Nanobody mutations against a Nocardia DUF6968 protein

A phenylalanine on a strand, near a helix bearing both charged and nonpolar side chains, marked the site studied on the DUF6968 domain-containing protein from Nocardia. All structures and binding effects described here were predicted by computation, and none was measured.

Target sequence, possibly one domain of the protein: MVPTACSLALADLHASRHRVAGMTTWELGEPVATRELRKGENSVTVVFGKPQQAEGGGYYCPVRVDGIEADPTTRAIFGMDSVQALIEAMSFAGRVLEATGEYTFEGGPDLGFPRG

Starting nanobody: EVQLLESGGGEVQPGGSLRLSCAASGFTVSDSYLSWYRQAPGKQREWVSTISFIGSTFYAESVKGRFTISRDNAKNTLYLQMSSLRAEDTAVYYCAKISYDGPPFDVDEADYWGQGTLVTVKP

Predicted complex (target, then binder):
Amino acid sequence: MVPTACSLALADLHASRHRVAGMTTWELGEPVATRELRKGENSVTVVFGKPQQAEGGGYYCPVRVDGIEADPTTRAIFGMDSVQALIEAMSFAGRVLEATGEYTFEGGPDLGFPRG
Amino acid sequence: EVQLLESGGGEVQPGGSLRLSCAASGFTVSDSYLSWYRQAPGKQREWVSTISFIGSTFYAESVKGRFTISRDNAKNTLYLQMSSLRAEDTAVYYCAKISYDGPPFDVDEADYWGQGTLVTVKP
């Protein structure tokens, strides 16, 4: 049995489906909040986009970190409503960045994001 | 290598309780979104519950107030405490590791699955 050409990623309803999720790009959209950080002498900006309703339910909050990579990736952080998505996104940024030990906010290692 | 191994399924009477476990290896449970899904005979797999990496919990409406998702970071293990069980809860239950890039309610967002554990609630 040969799957149809447009359903190669969906070859079997009972098997693990291979999504092209790694090829999905998220748009930041309208920025609603930013935080300026330092990585040594470099300025780094954490940008949060307006939370949006997701297809299939729930909300996502886009988040991007500028000033490290030339082509930064926007991530989508999910919650049950727009407020929760925003809180999750801020907590995600805090956890990921503080774990490196490389960033400061107003001279200190506490980056000021919610910890949950 | 990422592995997920469910356990704790069995037969229970209506109104009974069970706790499912999902032992994880190859990744740290606190660094991922983790979910429980279930598949009743002849039905599509459906989302049950998710715990985020910061510990926020989400539940399908059909199980809200009856099921509690949790994790033990020291044991690298995910749990599903089920109470007030009903016949319609009979299913194979799977734990799954979820991509950040999609809503946790969609089975297509799971990167890795366990083998499943059967829960039977007697009529």
């Amino acid at each position: 049995m040969v799957p149809t050409a447009c359903s190669l990623a969906l070859a079997d309803l009972h098997a693990s489906r291979h999504r092209v999720a790694g090829m999905t790009t998220w748009e930041l959209g309208e920025p609603v909040a930013t935080r300026e950080l330092r990585k040594g002498e470099n300025s780094v900006t954490v940008v949060f986009g307006k939370p949006q309703q997701a297809e299939g339910g729930g909300y996502y909050c886009p988040v991007r970190v500028d000033g490290i990579e030339a082509d930064p990736t926007t991530r989508a952080i999910f919650g049950m409503d727009s407020v929760q998505a925003l809180i999750e996104a801020m907590s995600f940024a805090g956890r990921v960045l503080e774990a490196t030990g490389e960033y400061t906010f107003e001279g200190g290692p506490d980056l000021g994001f919610p910890r949950g | 290598e990422v592995q997920l191994l469910e356990s704790g399924g069995g037969e229970v009477q209506p109104g009974g309780s069970l706790r499912l476990s999902c032992a994880a290896s190859g990744f740290t449970v606190s660094d991922s979104y983790l979910s429980w899904y279930r598949q009743a005979p002849g039905k599509q797999r459906e989302w049950v519950s998710t715990i985020s990496f910061i510990g926020s919990t989400f539940y399908a409406e059909s199980v809200k107030g009856r099921f509690t998702i949790s994790r033990d970071n020291a044991k690298n293990t995910l749990y599903l405490q089920m109470s007030s069980l009903r016949a319609e809860d009979t299913a194979v239950y799977y734990c799954a590791k979820i991509s950040y890039d999609g809503p946790p309610f969609d089975v297509d967002e799971a990167d890795y699955w366990g083998q499943g554990t059967l829960v039977t609630v007697k009529p």

Residues are numbered sequentially along each chain rather than by an antibody scheme. Each candidate was made by mutating the current lead, the best binder so far, and was compared with it. The first lead was the starting nanobody, which could not be placed reliably on the target.

1. Asp31Gln/Pro104Met removed a charge from CDR1 and a rigid ring from CDR3, at positions whose contacts were unknown. The candidate ranked worse. Its placement was also uncertain, so no contact explained the result.

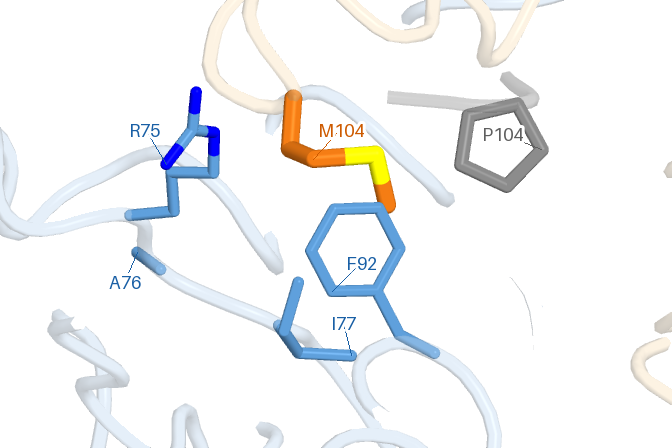
Pro104Met near target Arg75, Ala76, Ile77 and Phe92, with the old binder overlaid on the new pose, the old side chain gray, the new one orange and target residues blue. The close-ups each come from a single predicted structure, whose polar contacts are dashed; the discussion ignores those that don't recur across predictions.

2. Phe58Trp/Tyr100Val enlarged a CDR2 aromatic and shortened a CDR3 side chain, neither with known partners. The prediction was essentially unchanged, and the starting design stayed the lead. This candidate did have a defined pose, with Trp58 against target Gly79, Met80 and Gln84, and Val100 against target Phe92.

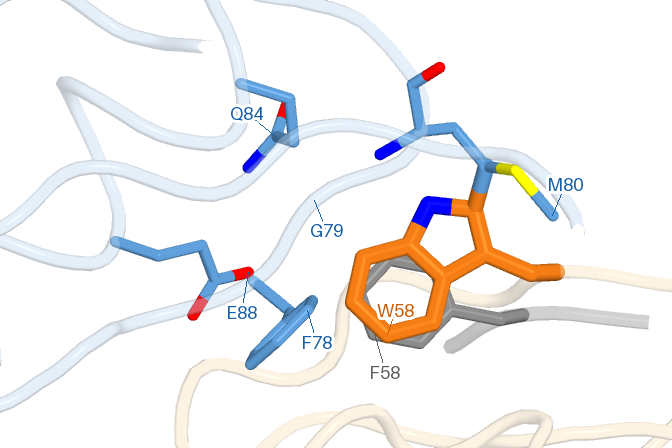
Phe58Trp with target Phe78, Gly79, Met80, Gln84 and Glu88.

3. Phe53Lys/Ser56Lys put positive charges at two CDR2 positions with no assigned contacts. The predicted effect was negative. No dependable pose emerged, which left the cause open.

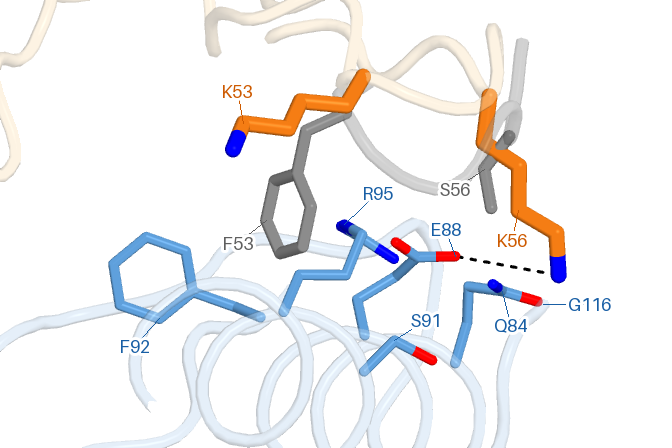
Phe53Lys/Ser56Lys near target Gln84, Glu88, Ser91, Phe92 and Arg95.

4. Phe58Arg/Ser99Gly exchanged an aromatic for a cation in CDR2 and removed a side chain in CDR3, again without known partners. It came out behind in the prediction and could not be positioned reliably. Glycine may have loosened the loop, but no contacts were available to support that.

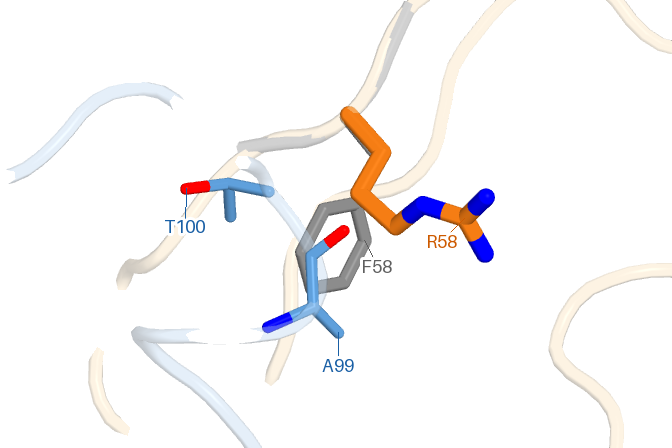
Phe58Arg in an overlay with target Ala99 and Thr100.

5. Phe58Trp/Asp111Glu paired the tryptophan with a longer acid in CDR3; the old residues' contacts were undefined. The pair was computed to be favorable and became the current lead. Trp58 lay across target Gly79, Met80 and Gln84, a surface plausibly suited to a broad ring, while Glu111 made no lasting contact. Since candidate 2 also carried Trp58, the tryptophan alone did not explain the gain.

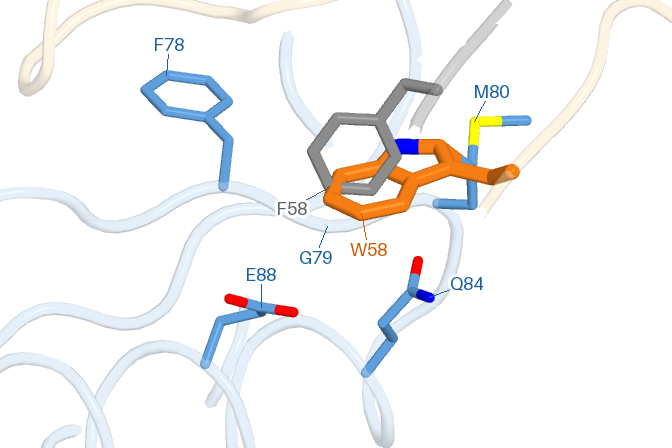
Phe58Trp beside target Gly79, Met80, Gln84 and Glu88.

6. Phe53His/Pro103Leu altered two contact residues. Phe53 had rested against target Ser91, Phe92 and Arg95, with a backbone hydrogen bond to that arginine, and Pro103 against target Phe78. A large predicted loss followed, and the pose became uncertain. Histidine may have been too polar for its patch, or leucine may have reshaped CDR3.

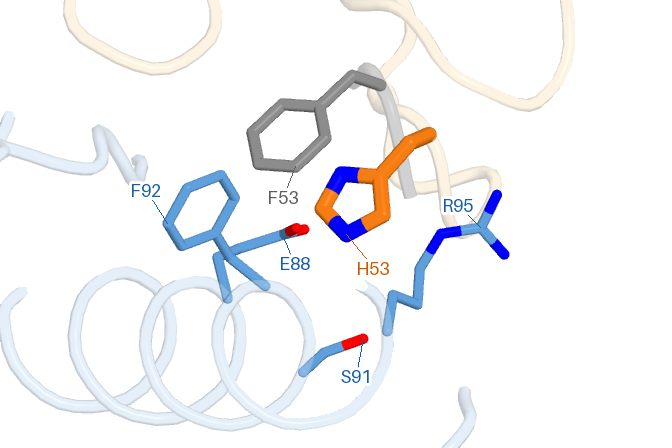
Phe53His with target Glu88, Ser91, Phe92 and Arg95.

7. Asp31Glu/Trp58Tyr lengthened the acid that formed a salt bridge with target Arg95 and shrank the ring covering target Gly79, Met80 and Gln84. This candidate ranked worse and had no trustworthy placement. Both mutations were conservative, suggesting that exact reach or size mattered at one position or both.

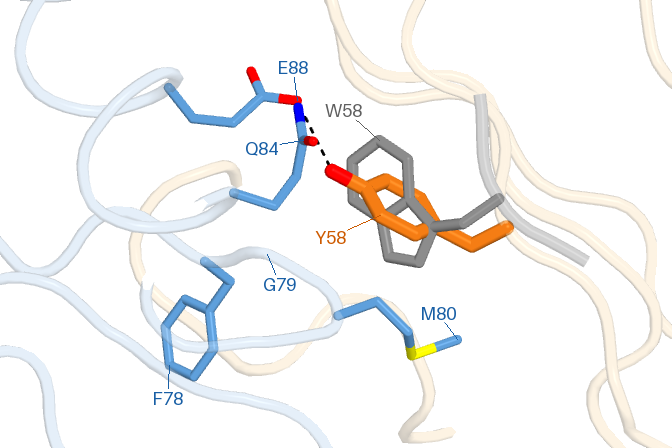
Trp58Tyr with target Gly79, Met80, Gln84 and Glu88.

8. Ser52His/Asp101Met replaced a serine hydrogen-bonded to target Glu88 and an aspartate touching target Met23. The predicted effect was strongly negative, with no settled binding mode. Crowding by histidine and the loss of a polar group in CDR3 were both possible causes.

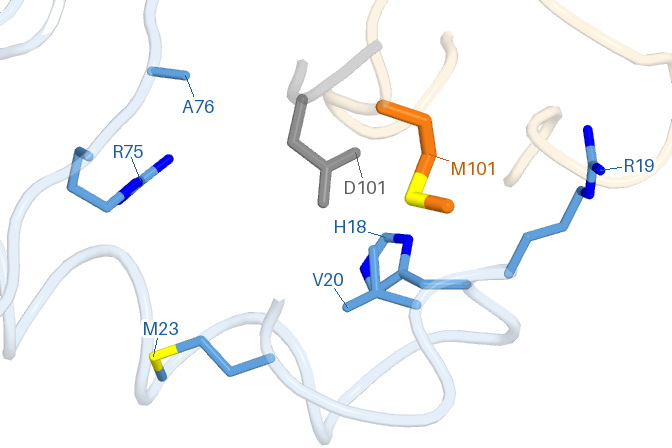
Asp101Met near target Arg19, Met23, Arg75 and Ala76.

9. Gly102Ser/Pro103Asn changed CDR3 neighbors at target Phe78, which the glycine had grazed and the proline had leaned on. The result was a large predicted gain, and both mutations were carried forward. Ser102 still only brushed that ring, while Asn103 kept the contact and added a hydrogen bond to the backbone of target Gly57. The binder shifted, bringing Trp58 against target Glu88 and Asp101 into a salt bridge with target Arg75. A better seating of the whole loop probably contributed.

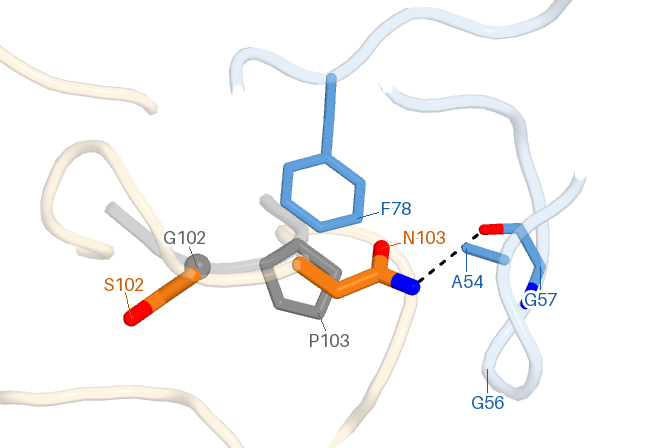
Gly102Ser/Pro103Asn with target Ala54, Gly56, Gly57 and Phe78.

10. Ser52Thr/Asp101Ser altered the serine bonded to target Glu88 and the aspartate that engaged target Arg75 and the backbone of target Ala76. It came out far behind in the prediction. Thr52 kept its hydrogen bond and pressed against the glutamate; Ser101 kept the backbone bonds but lost the arginine entirely. That loss, or crowding from threonine's methyl group, may have been responsible.

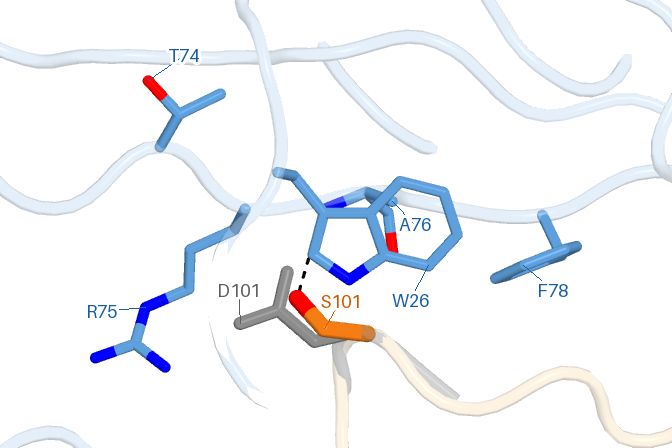
Asp101Ser in an overlay with target Trp26, Thr74, Arg75 and Ala76.

11. Asp31Thr/Asp101Asn neutralized the acids paired with target Arg95 and Arg75, respectively. The candidate ranked about level with the lead and was not retained. Thr31 had no persistent partner, but Asn101 stayed against target Arg75 and hydrogen-bonded to target Trp26 and the backbones of target Thr24 and Ala76. These polar contacts may have offset the missing salt bridges.

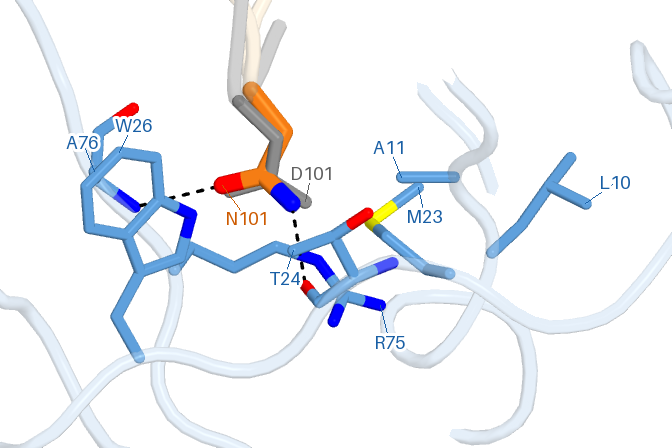
Asp101Asn in an overlay with target Thr24, Trp26, Arg75 and Ala76.

12. Trp58Val/Phe105Asn removed two aromatics. Trp58 had covered target Gly79, Met80, Gln84 and Glu88, also hydrogen-bonding to the glutamine, and Phe105 had covered target Gly57, Gly58, Gly79 and Met80. The pair was computed to be highly unfavorable, and a reliable pose was lost. Glycines leave backbone exposed for flat rings to lie on, and the smaller replacements probably could not cover it.

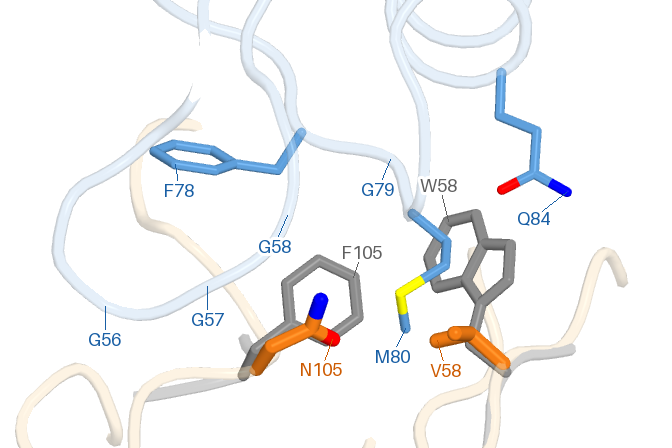
Trp58Val/Phe105Asn laid onto the lead's pose, with target Gly57, Gly58, Gly79, Met80 and Gln84.

13. Ser30Tyr/Asp101Met replaced a serine whose backbone bonded to target Arg95 and the aspartate held by target Arg75 and Ala76. The outcome was a predicted loss. Tyr30 preserved the backbone bond, whereas Met101 only skimmed target Ser16, Arg19, Arg75, Ala76 and Phe78. The vanished polar bonds at binder position 101 were the likelier cause.

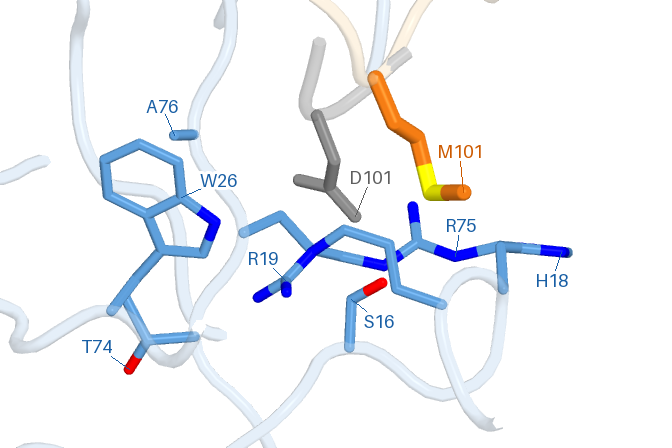
Asp101Met with target Ser16, Arg19, Trp26, Arg75 and Ala76.

14. Tyr33Trp/Ser56Tyr enlarged residues that had hydrogen-bonded to the backbone of target Phe78 and to target Glu88, respectively. It ranked far worse. Both bonds disappeared, leaving Trp33 against target Phe78 and Glu88, and Tyr56 against target Gln84 and Ile87. As the pose moved, Trp58 left target Glu88, Asp106 left target Gly56, and Asp101 lost its backbone-to-backbone bond with target Ala76. The added bulk seemed to displace the binder.

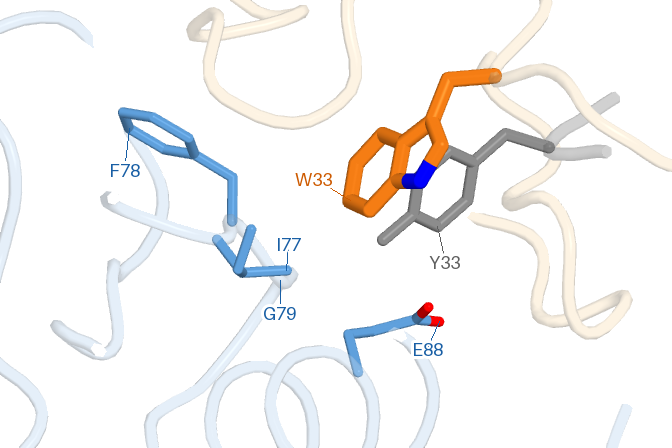
Tyr33Trp with target Ile77, Phe78, Gly79 and Glu88.

15. Ser52Ala/Ser102Arg removed a hydroxyl bonded to target Glu88 and replaced a serine in light contact with target Phe78. The predicted effect was roughly neutral, so the lead stood. Ala52 scarcely reached the glutamate, Arg102 sat near the like charge of target Arg19, and binder Tyr100 gained contact with target Asp12. The Ser52 hydrogen bond was apparently dispensable or compensated for.

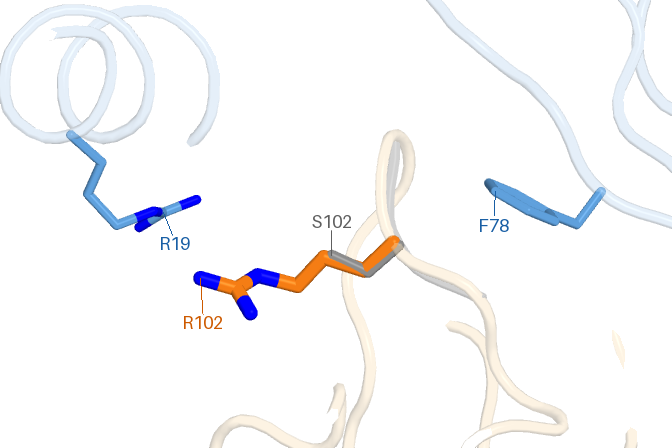
Ser102Arg in an overlay with target Arg19 and Phe78.

16. Ser32Tyr/Tyr100Val changed a CDR1 serine without a stable partner and the tyrosine resting on target Phe92. The candidate came out ahead in the prediction and became the current lead. In a shifted pose, Val100 touched both Ile77 and Phe92 of the target, while Tyr32 had no consistent contact. Compact valine may have fitted these nonpolar residues better in this pose, but it was never tested alone, and candidate 2 had carried it without a gain.

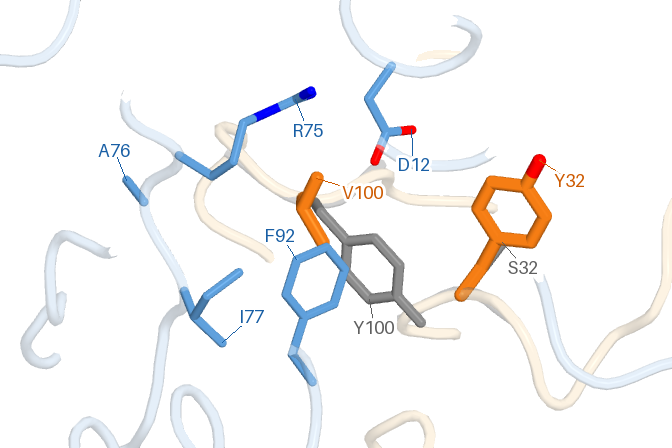
Ser32Tyr/Tyr100Val in an overlay with target Asp12, Ile77 and Phe92.

17. Ile54Leu/Pro104Tyr altered the isoleucine lying against target Glu88, Ser91 and Gly116 and the proline against target Phe78. The mutations were computed to be strongly unfavorable, and the binder's position became unclear. Proline may have been needed to shape CDR3, though leucine's different branching could also have mattered.

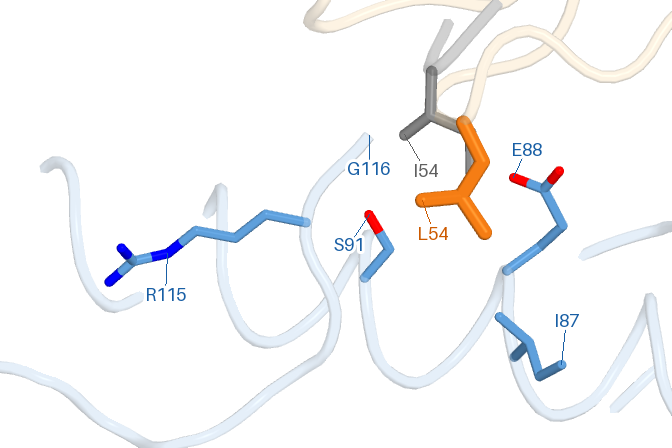
Ile54Leu with target Ile87, Glu88, Ser91 and Gly116.

The best design overall was candidate 16, which carried Ser32Tyr/Phe58Trp/Tyr100Val/Gly102Ser/Pro103Asn/Asp111Glu. It ranked far better than the starting nanobody, and its interface was predicted with confidence.

Final sequence: EVQLLESGGGEVQPGGSLRLSCAASGFTVSDYYLSWYRQAPGKQREWVSTISFIGSTWYAESVKGRFTISRDNAKNTLYLQMSSLRAEDTAVYYCAKISVDSNPFDVDEAEYWGQGTLVTVKP

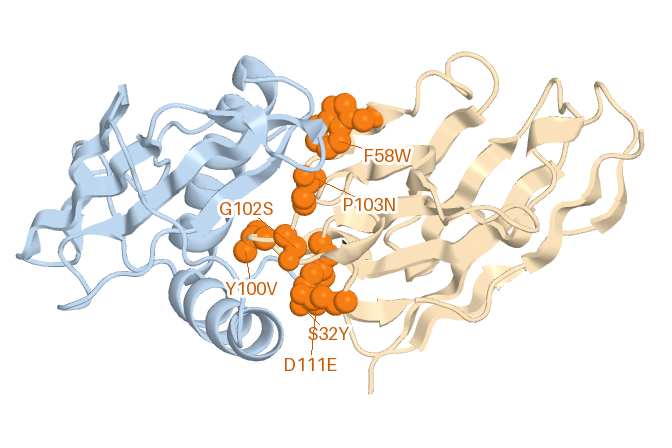
The final complex, with the target pale blue, the binder pale orange and side chains differing from the start as orange spheres.

The predictions favored broad rings over the target's Gly79 and Met80, supplied by binder Trp58 and Phe105, with framework Trp47 also meeting the methionine. Around target Phe78, they favored binder Tyr33, Asn103 and Pro104, the first two adding hydrogen bonds to target backbone. Nonpolar Phe53 and Val100 of the binder met target Phe92, while target Glu88 was served by binder Ile54 and by small residues at positions 52 and 56.

At binder position 101, the predictions preferred a polar side chain able to reach target Arg75 and the backbone of target Ala76: aspartate, with asparagine apparently tolerated. Target Arg95 was held by the backbones of binder Ser30 and Phe53 and by a salt bridge from Asp31 that seemed replaceable.

The predictions disfavored more bulk at binder positions 33, 52 and 56, serine or methionine at 101, smaller residues at 58 and 105, and the replacements tried at 53, 54 and 104. Because mutations came in pairs, each single-position preference remained an inference.